# Side-chain swaps in a minibinder for DNA polymerase III subunit delta

## The starting design

The starting design is a helical, 91-residue minibinder directed at DNA polymerase III subunit delta from Rhodobacterales. The target sequence may represent a single domain.

Target: MTDLAAILGTLNRPRLLVGAARKGLGLYRRDRDLVRILPQETRPGRAGHALLAAEARLEETRKAGDATYSITRHIELLTALLAESTLAPRAA

Starting binder: SNLLFKELKSTHKAFVNAPPSEKDEAARNAMYILFAVEELIKELGPEGDKNLDDLKKKLKEKAGISEKEFEEFLEILKKFLKAFKKFLKEQ

All structures and effects on binding described here come from computation, not experiment.

The binder rests on a mostly helical surface through its first two helices. In helix 1, L3 and L4 pack against target I71, L3 also reaches target Y69, and E7 hydrogen-bonds to target I71 and T72. In helix 2, Y32 lies against target G24, L27, T72, I75 and E76, F35 covers target A20, K23, G24 and L27, and A36 meets target L16. Binder E38 and E39 form salt bridges with target K23, as binder R28 does with target D33.

Each mutant is built on the running best, initially this design, and compared with it. Residues belong to the binder unless labelled as the target's.

## N29→K/E38→I/D54→A

The predicted effect of N29→K/E38→I/D54→A on binding is neutral. K29 touches target T72 as the asparagine does, and position 54 lies off the interface. I38 still packs against target K23 but cannot form a salt bridge, which suggests that this charge pair is dispensable. The starting design remains the running best.

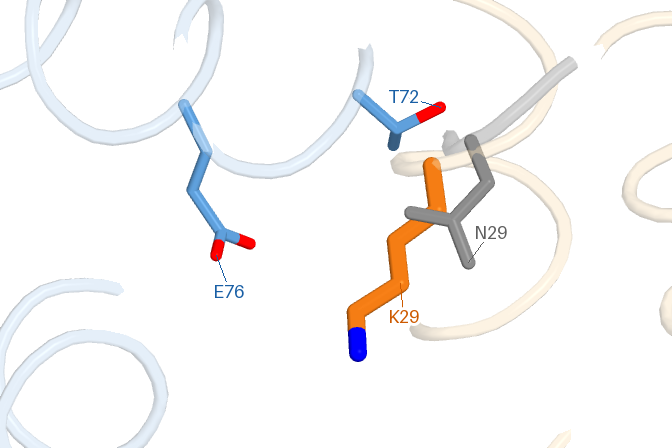
The N29→K swap near target T72 and E76, with the old side chain in gray, the new one in orange and target residues in blue. Here and below, any dashes link polar atoms that lie close in one sampled model; the discussion ignores those that don't recur across predictions.

## L4→W/N29→T/E38→W

For the L4→W/N29→T/E38→W mutant, the computed strength of binding shrinks. W4 keeps target I71 and reaches target L16, while A36 loses its contact with that leucine. The shorter T29 only grazes target T72 and E76, and W38 packs on target K23 without the salt bridge. Crowding by W4 is one possible cause, though no swap is isolated. None is kept.

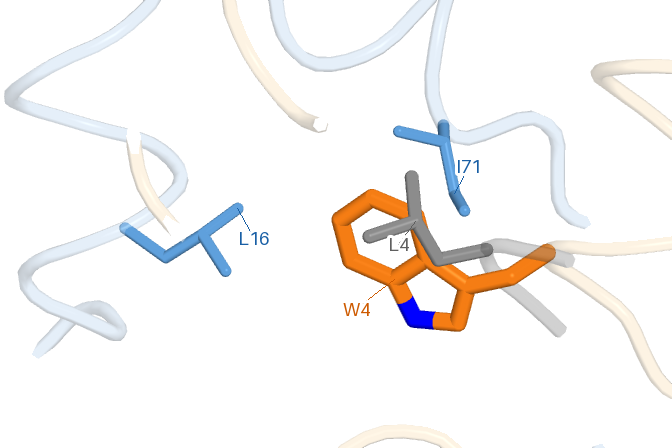
The L4→W swap beside target L16 and I71.

## A36→Q

Relative to the running best, A36→Q greatly weakens the predicted association. The alanine's methyl group packs against target L16, whereas the glutamine mutant yields no reliable bound structure. A longer, polar side chain probably cannot fit against this nonpolar surface, and alanine stays.

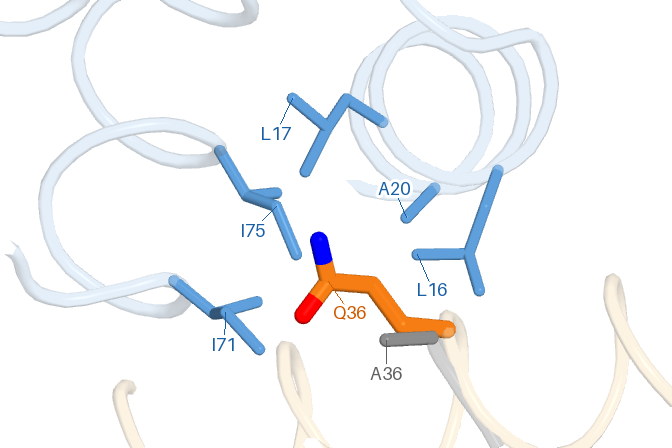
The A36→Q mutant laid onto the earlier design's pose, with target L16, L17, A20, I71 and I75.

## L74→I

Should L74→I be made, recognition of the target is expected to continue essentially unaltered. The swap exchanges similar hydrophobic residues in helix 4, and neither makes a lasting contact with the target. It is not carried forward.

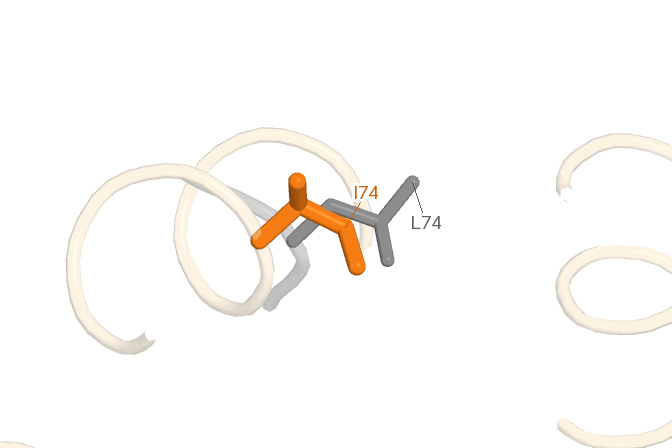
The L74→I swap, with no target residue close enough to be drawn.

## H12→V

The effect of H12→V on modelled binding is an improvement. Neither residue at this helix 1 position holds a contact with the target, so local contacts do not explain the gain. Elsewhere, D24 gains a salt bridge with target R32, I33 picks up target T72, and Y32 trades target T72 for T79. Valine may subtly change how the binder's helices sit together. This mutant becomes the running best.

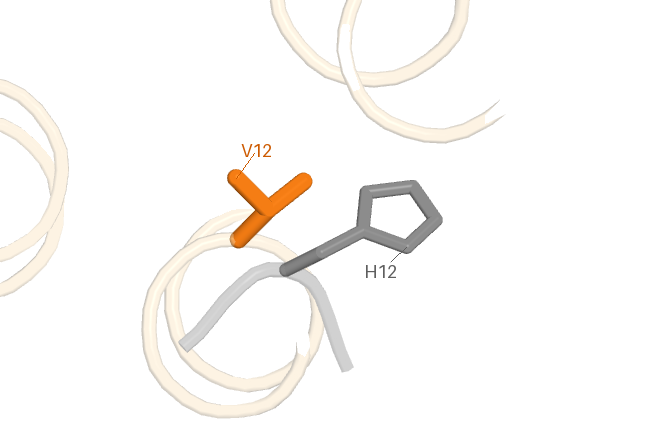
The H12→V swap, with no target residue within drawing range.

## R28→I/E38→D/L40→Y

For R28→I/E38→D/L40→Y, the predicted strength of binding falls sharply. I28 still touches target R32 and relieves the like-charge approach to target R32 and R36, but it gives up the salt bridge to target D33 and the packing on target L27. The bridges from D24 and E25 to those target arginines also disappear.

D38 forms a salt bridge with target K23, where E38 only packs in the running best, and Y40 retains the leucine's contact with target L16. The losses around position 28 are a plausible but unproven cause. The mutant is discarded.

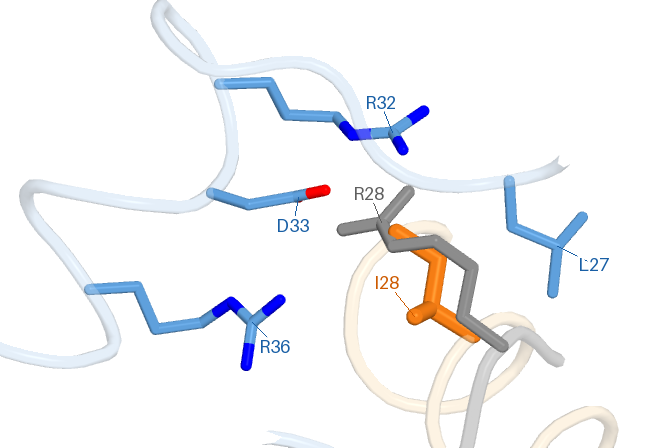
The R28→I swap among target L27, R32, D33 and R36.

## N29→K/M31→F/E38→Q

Relative to the running best, N29→K/M31→F/E38→Q strengthens the computed association. Each position keeps its partner: K29 packs on target T72, F31 on target L27 and Q38 on target K23. T11 now reaches target T72, D24 moves its salt bridge from target R32 to R36, and E25 loses its own bridge to target R36.

A rigid aromatic ring may cover target L27 better than flexible methionine does, but the swaps arrive together and none can take sole credit. All three join V12 in the new running best.

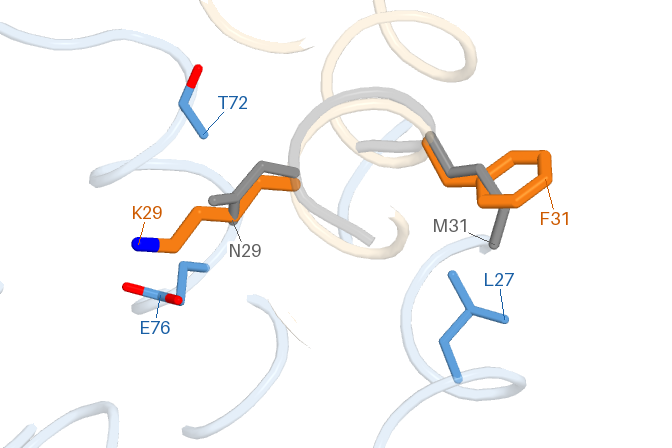
The N29→K and M31→F swaps with target L27, T72 and E76.

## P19→S

With P19→S, recognition of the target is expected to stay about the same. The position lies in the loop between helices 1 and 2, where neither residue engages the target. Proline's rigidity seems unnecessary here, but the swap offers no gain and is not kept.

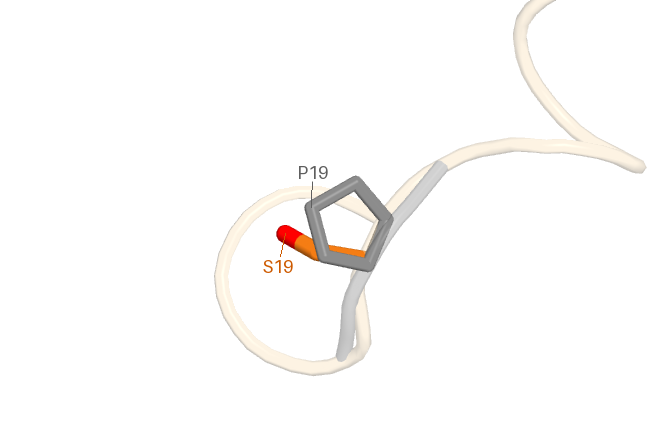
The P19→S swap, with no target residue near enough to show.

## K13→N/Q38→I/E71→D

The modelled effect of K13→N/Q38→I/E71→D on binding is neutral. Binder positions 13 and 71 have no stable target contact before or after. I38 merely brushes target K23, against which Q38 packs, again suggesting that position 38 contributes little. The running best is unchanged.

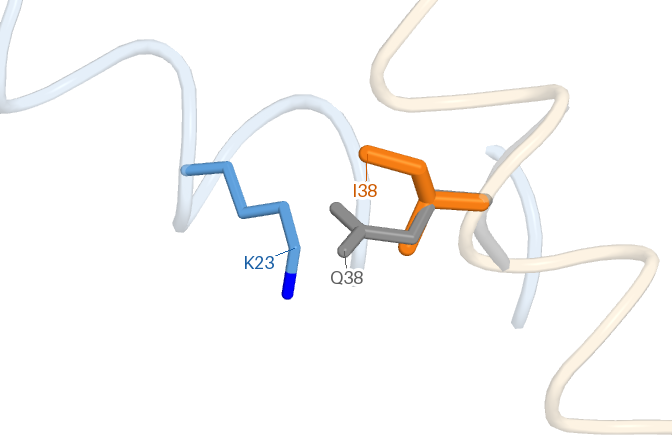
The Q38→I swap next to target K23.

## F31→K

For the F31→K mutant, the predicted strength of binding declines. Lysine still packs on target L27, but R28 loses that leucine and T11 loses target T72, although E25 regains its bridge to target R36. A flexible, charged side chain is probably a poorer cover for leucine than an aromatic ring, especially on a surface already rich in positive charge. F31 stays.

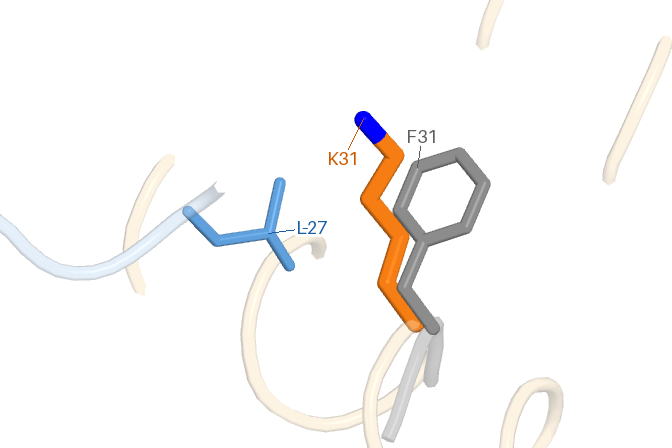
The F31→K swap against target L27.

## E71→D

On its own, E71→D leaves the computed association about where it is in the running best. The swap shortens an acidic side chain in helix 4 while preserving its charge, and neither form has a steady partner on the target. It is not adopted.

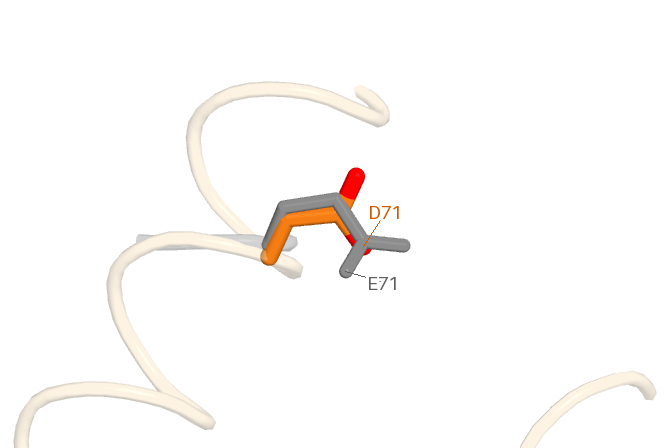
The E71→D swap in the binder, with no target residue close enough to appear.

## F5→L/T11→R/A63→E

Should F5→L/T11→R/A63→E be made, recognition of the target is predicted to deteriorate. R11 packs on target T72 as threonine does, and positions 5 and 63 remain off the interface. The one contact lost is a hydrogen bond from E43 to the backbone of target L16. Arginine's bulk or altered packing within the binder could be responsible, but the contacts do not settle this. The swaps are dropped.

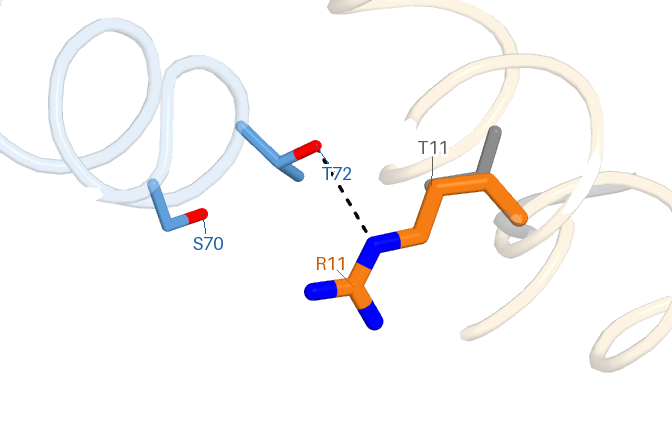
The T11→R swap near target S70 and T72.

## E7→Q/F35→Y/E43→V

The effect of E7→Q/F35→Y/E43→V on predicted binding is a large reduction, and the mutant cannot be placed on the target with confidence. In the running best, E7 hydrogen-bonds to target S70, I71 and T72, E43 bonds to the backbone of target L16, and F35 lies over target A20 and G24.

Glutamine removes the charge at position 7, valine has no side-chain hydrogen bonding, and tyrosine adds a hydroxyl where space may be tight. Any of these could contribute, and none is retained.

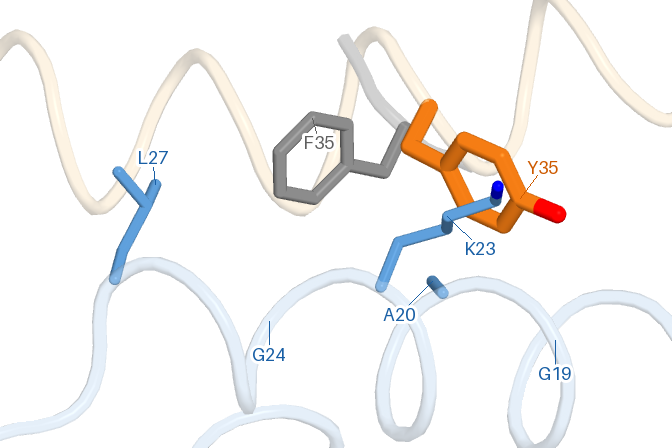
The F35→Y swap with target G19, A20, K23, G24 and L27.

## L3→Q/S21→T/F35→S

For L3→Q/S21→T/F35→S, the modelled strength of binding drops steeply. S35 still touches target A20 and K23 but no longer reaches target G24 or L27. Q3 keeps target I71 and exchanges packing on target Y69 for a hydrogen bond to its backbone. T21, like the serine, only skims target R36. Losing nonpolar surface at positions 3 and 35 is the likely cost, although their shares cannot be separated. The running best stands.

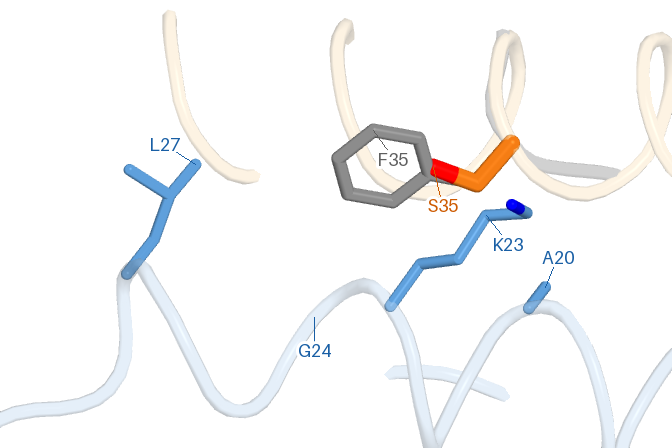
The F35→S swap over target A20, K23, G24 and L27.

## L3→Y/E7→K/F35→Y

Relative to the running best, L3→Y/E7→K/F35→Y severely weakens the predicted association, leaving no dependable bound model. Tyrosine adds bulk where L3 fits against target Y69 and I71. Lysine reverses the charge at position 7 and cannot accept hydrogen bonds as glutamate does. Both mutants carrying Y35 lack a reliable pose, which casts suspicion on its hydroxyl without proving the case. The mutant is set aside.

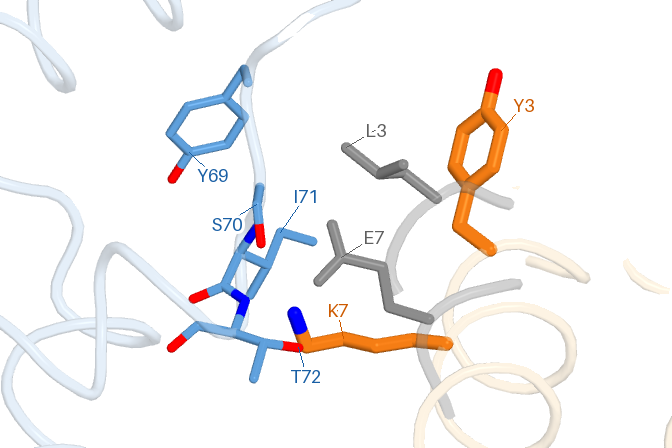
The E7→K and L3→Y swaps, with the mutant laid onto the earlier design's pose beside target Y69, S70, I71 and T72.

## L3→A

With L3→A, recognition of the target is expected to deteriorate markedly. Leucine packs on target Y69 and I71, whereas alanine loses the former and scarcely reaches the latter. This single swap shows that position 3 matters in the model, probably because it takes a larger hydrophobic side chain to span both residues. L3 is retained.

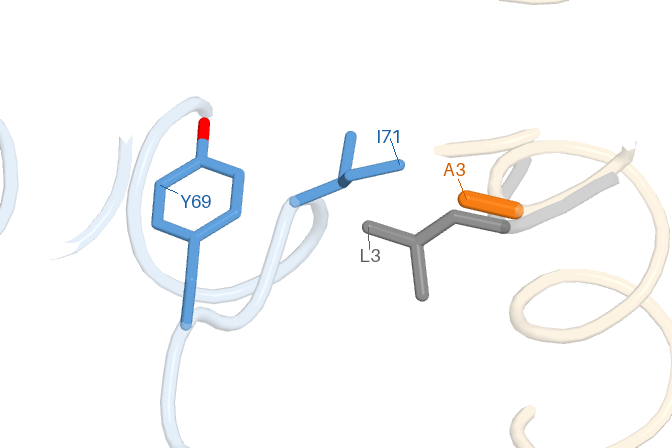
The L3→A swap beside target Y69 and I71.

## E7→Q/Y32→F/L40→Y

The computed effect of E7→Q/Y32→F/L40→Y on binding is neutral. Q7 loses the bonds to target S70 and T72 but hydrogen-bonds to the backbone of target Y69 and I71. F32 keeps the packing on target G24, I75 and E76, so the tyrosine hydroxyl appears dispensable. Y40 stays on target L16.

Unless the swaps offset one another, Q7 and Y40 are tolerated. This shifts suspicion for their earlier mutants toward F35→Y or E43→V in one case, and R28→I or E38→D in the other. The running best does not change.

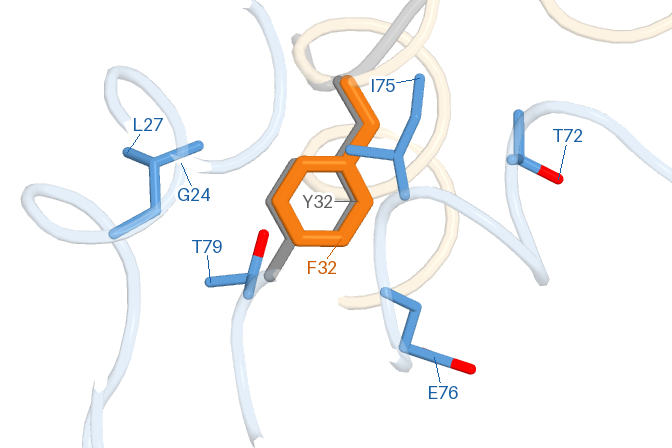
The Y32→F swap among target G24, L27, T72, I75, E76 and T79.

## The final design

The best design overall carries H12→V/N29→K/M31→F/E38→Q. It has a confidently modelled interface and is predicted to bind far better than the starting design.

Final binder: SNLLFKELKSTVKAFVNAPPSEKDEAARKAFYILFAVQELIKELGPEGDKNLDDLKKKLKEKAGISEKEFEEFLEILKKFLKAFKKFLKEQ

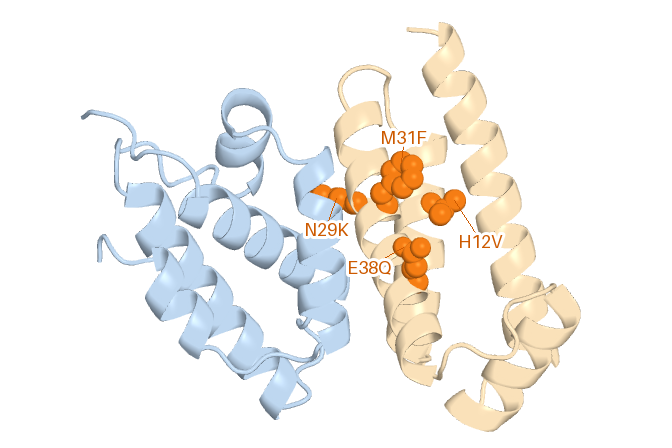
The final complex, with the target in pale blue, the binder in pale orange and the side chains that differ from the start as orange spheres.

## What the target wants from a binder

The predictions favor closely fitted nonpolar side chains on helices 1 and 2. Single swaps give the firmest support: leucine at position 3 against target Y69 and I71, a small alanine at 36 against target L16, and phenylalanine over lysine at 31 against target L27. Combined swaps point to phenylalanine at 35, lying over target A20 and G24, and allow either tyrosine or phenylalanine at 32.

Among polar contacts, the models favor a hydrogen-bonding glutamate or glutamine at position 7 and, less certainly, R28 paired with target D33. E39 bridges to target K23 in both the starting and final designs but is never varied, while position 38 appears to need no charge. Away from the interface, valine is preferred to histidine at 12, and the swaps at 19, 71 and 74 make little difference.

The predictions argue against shrinking L3, placing a long polar residue at 36 or putting lysine at 31. Serine or tyrosine at 35, lysine at 7 and isoleucine at 28 are also best avoided, although each is seen only alongside other swaps.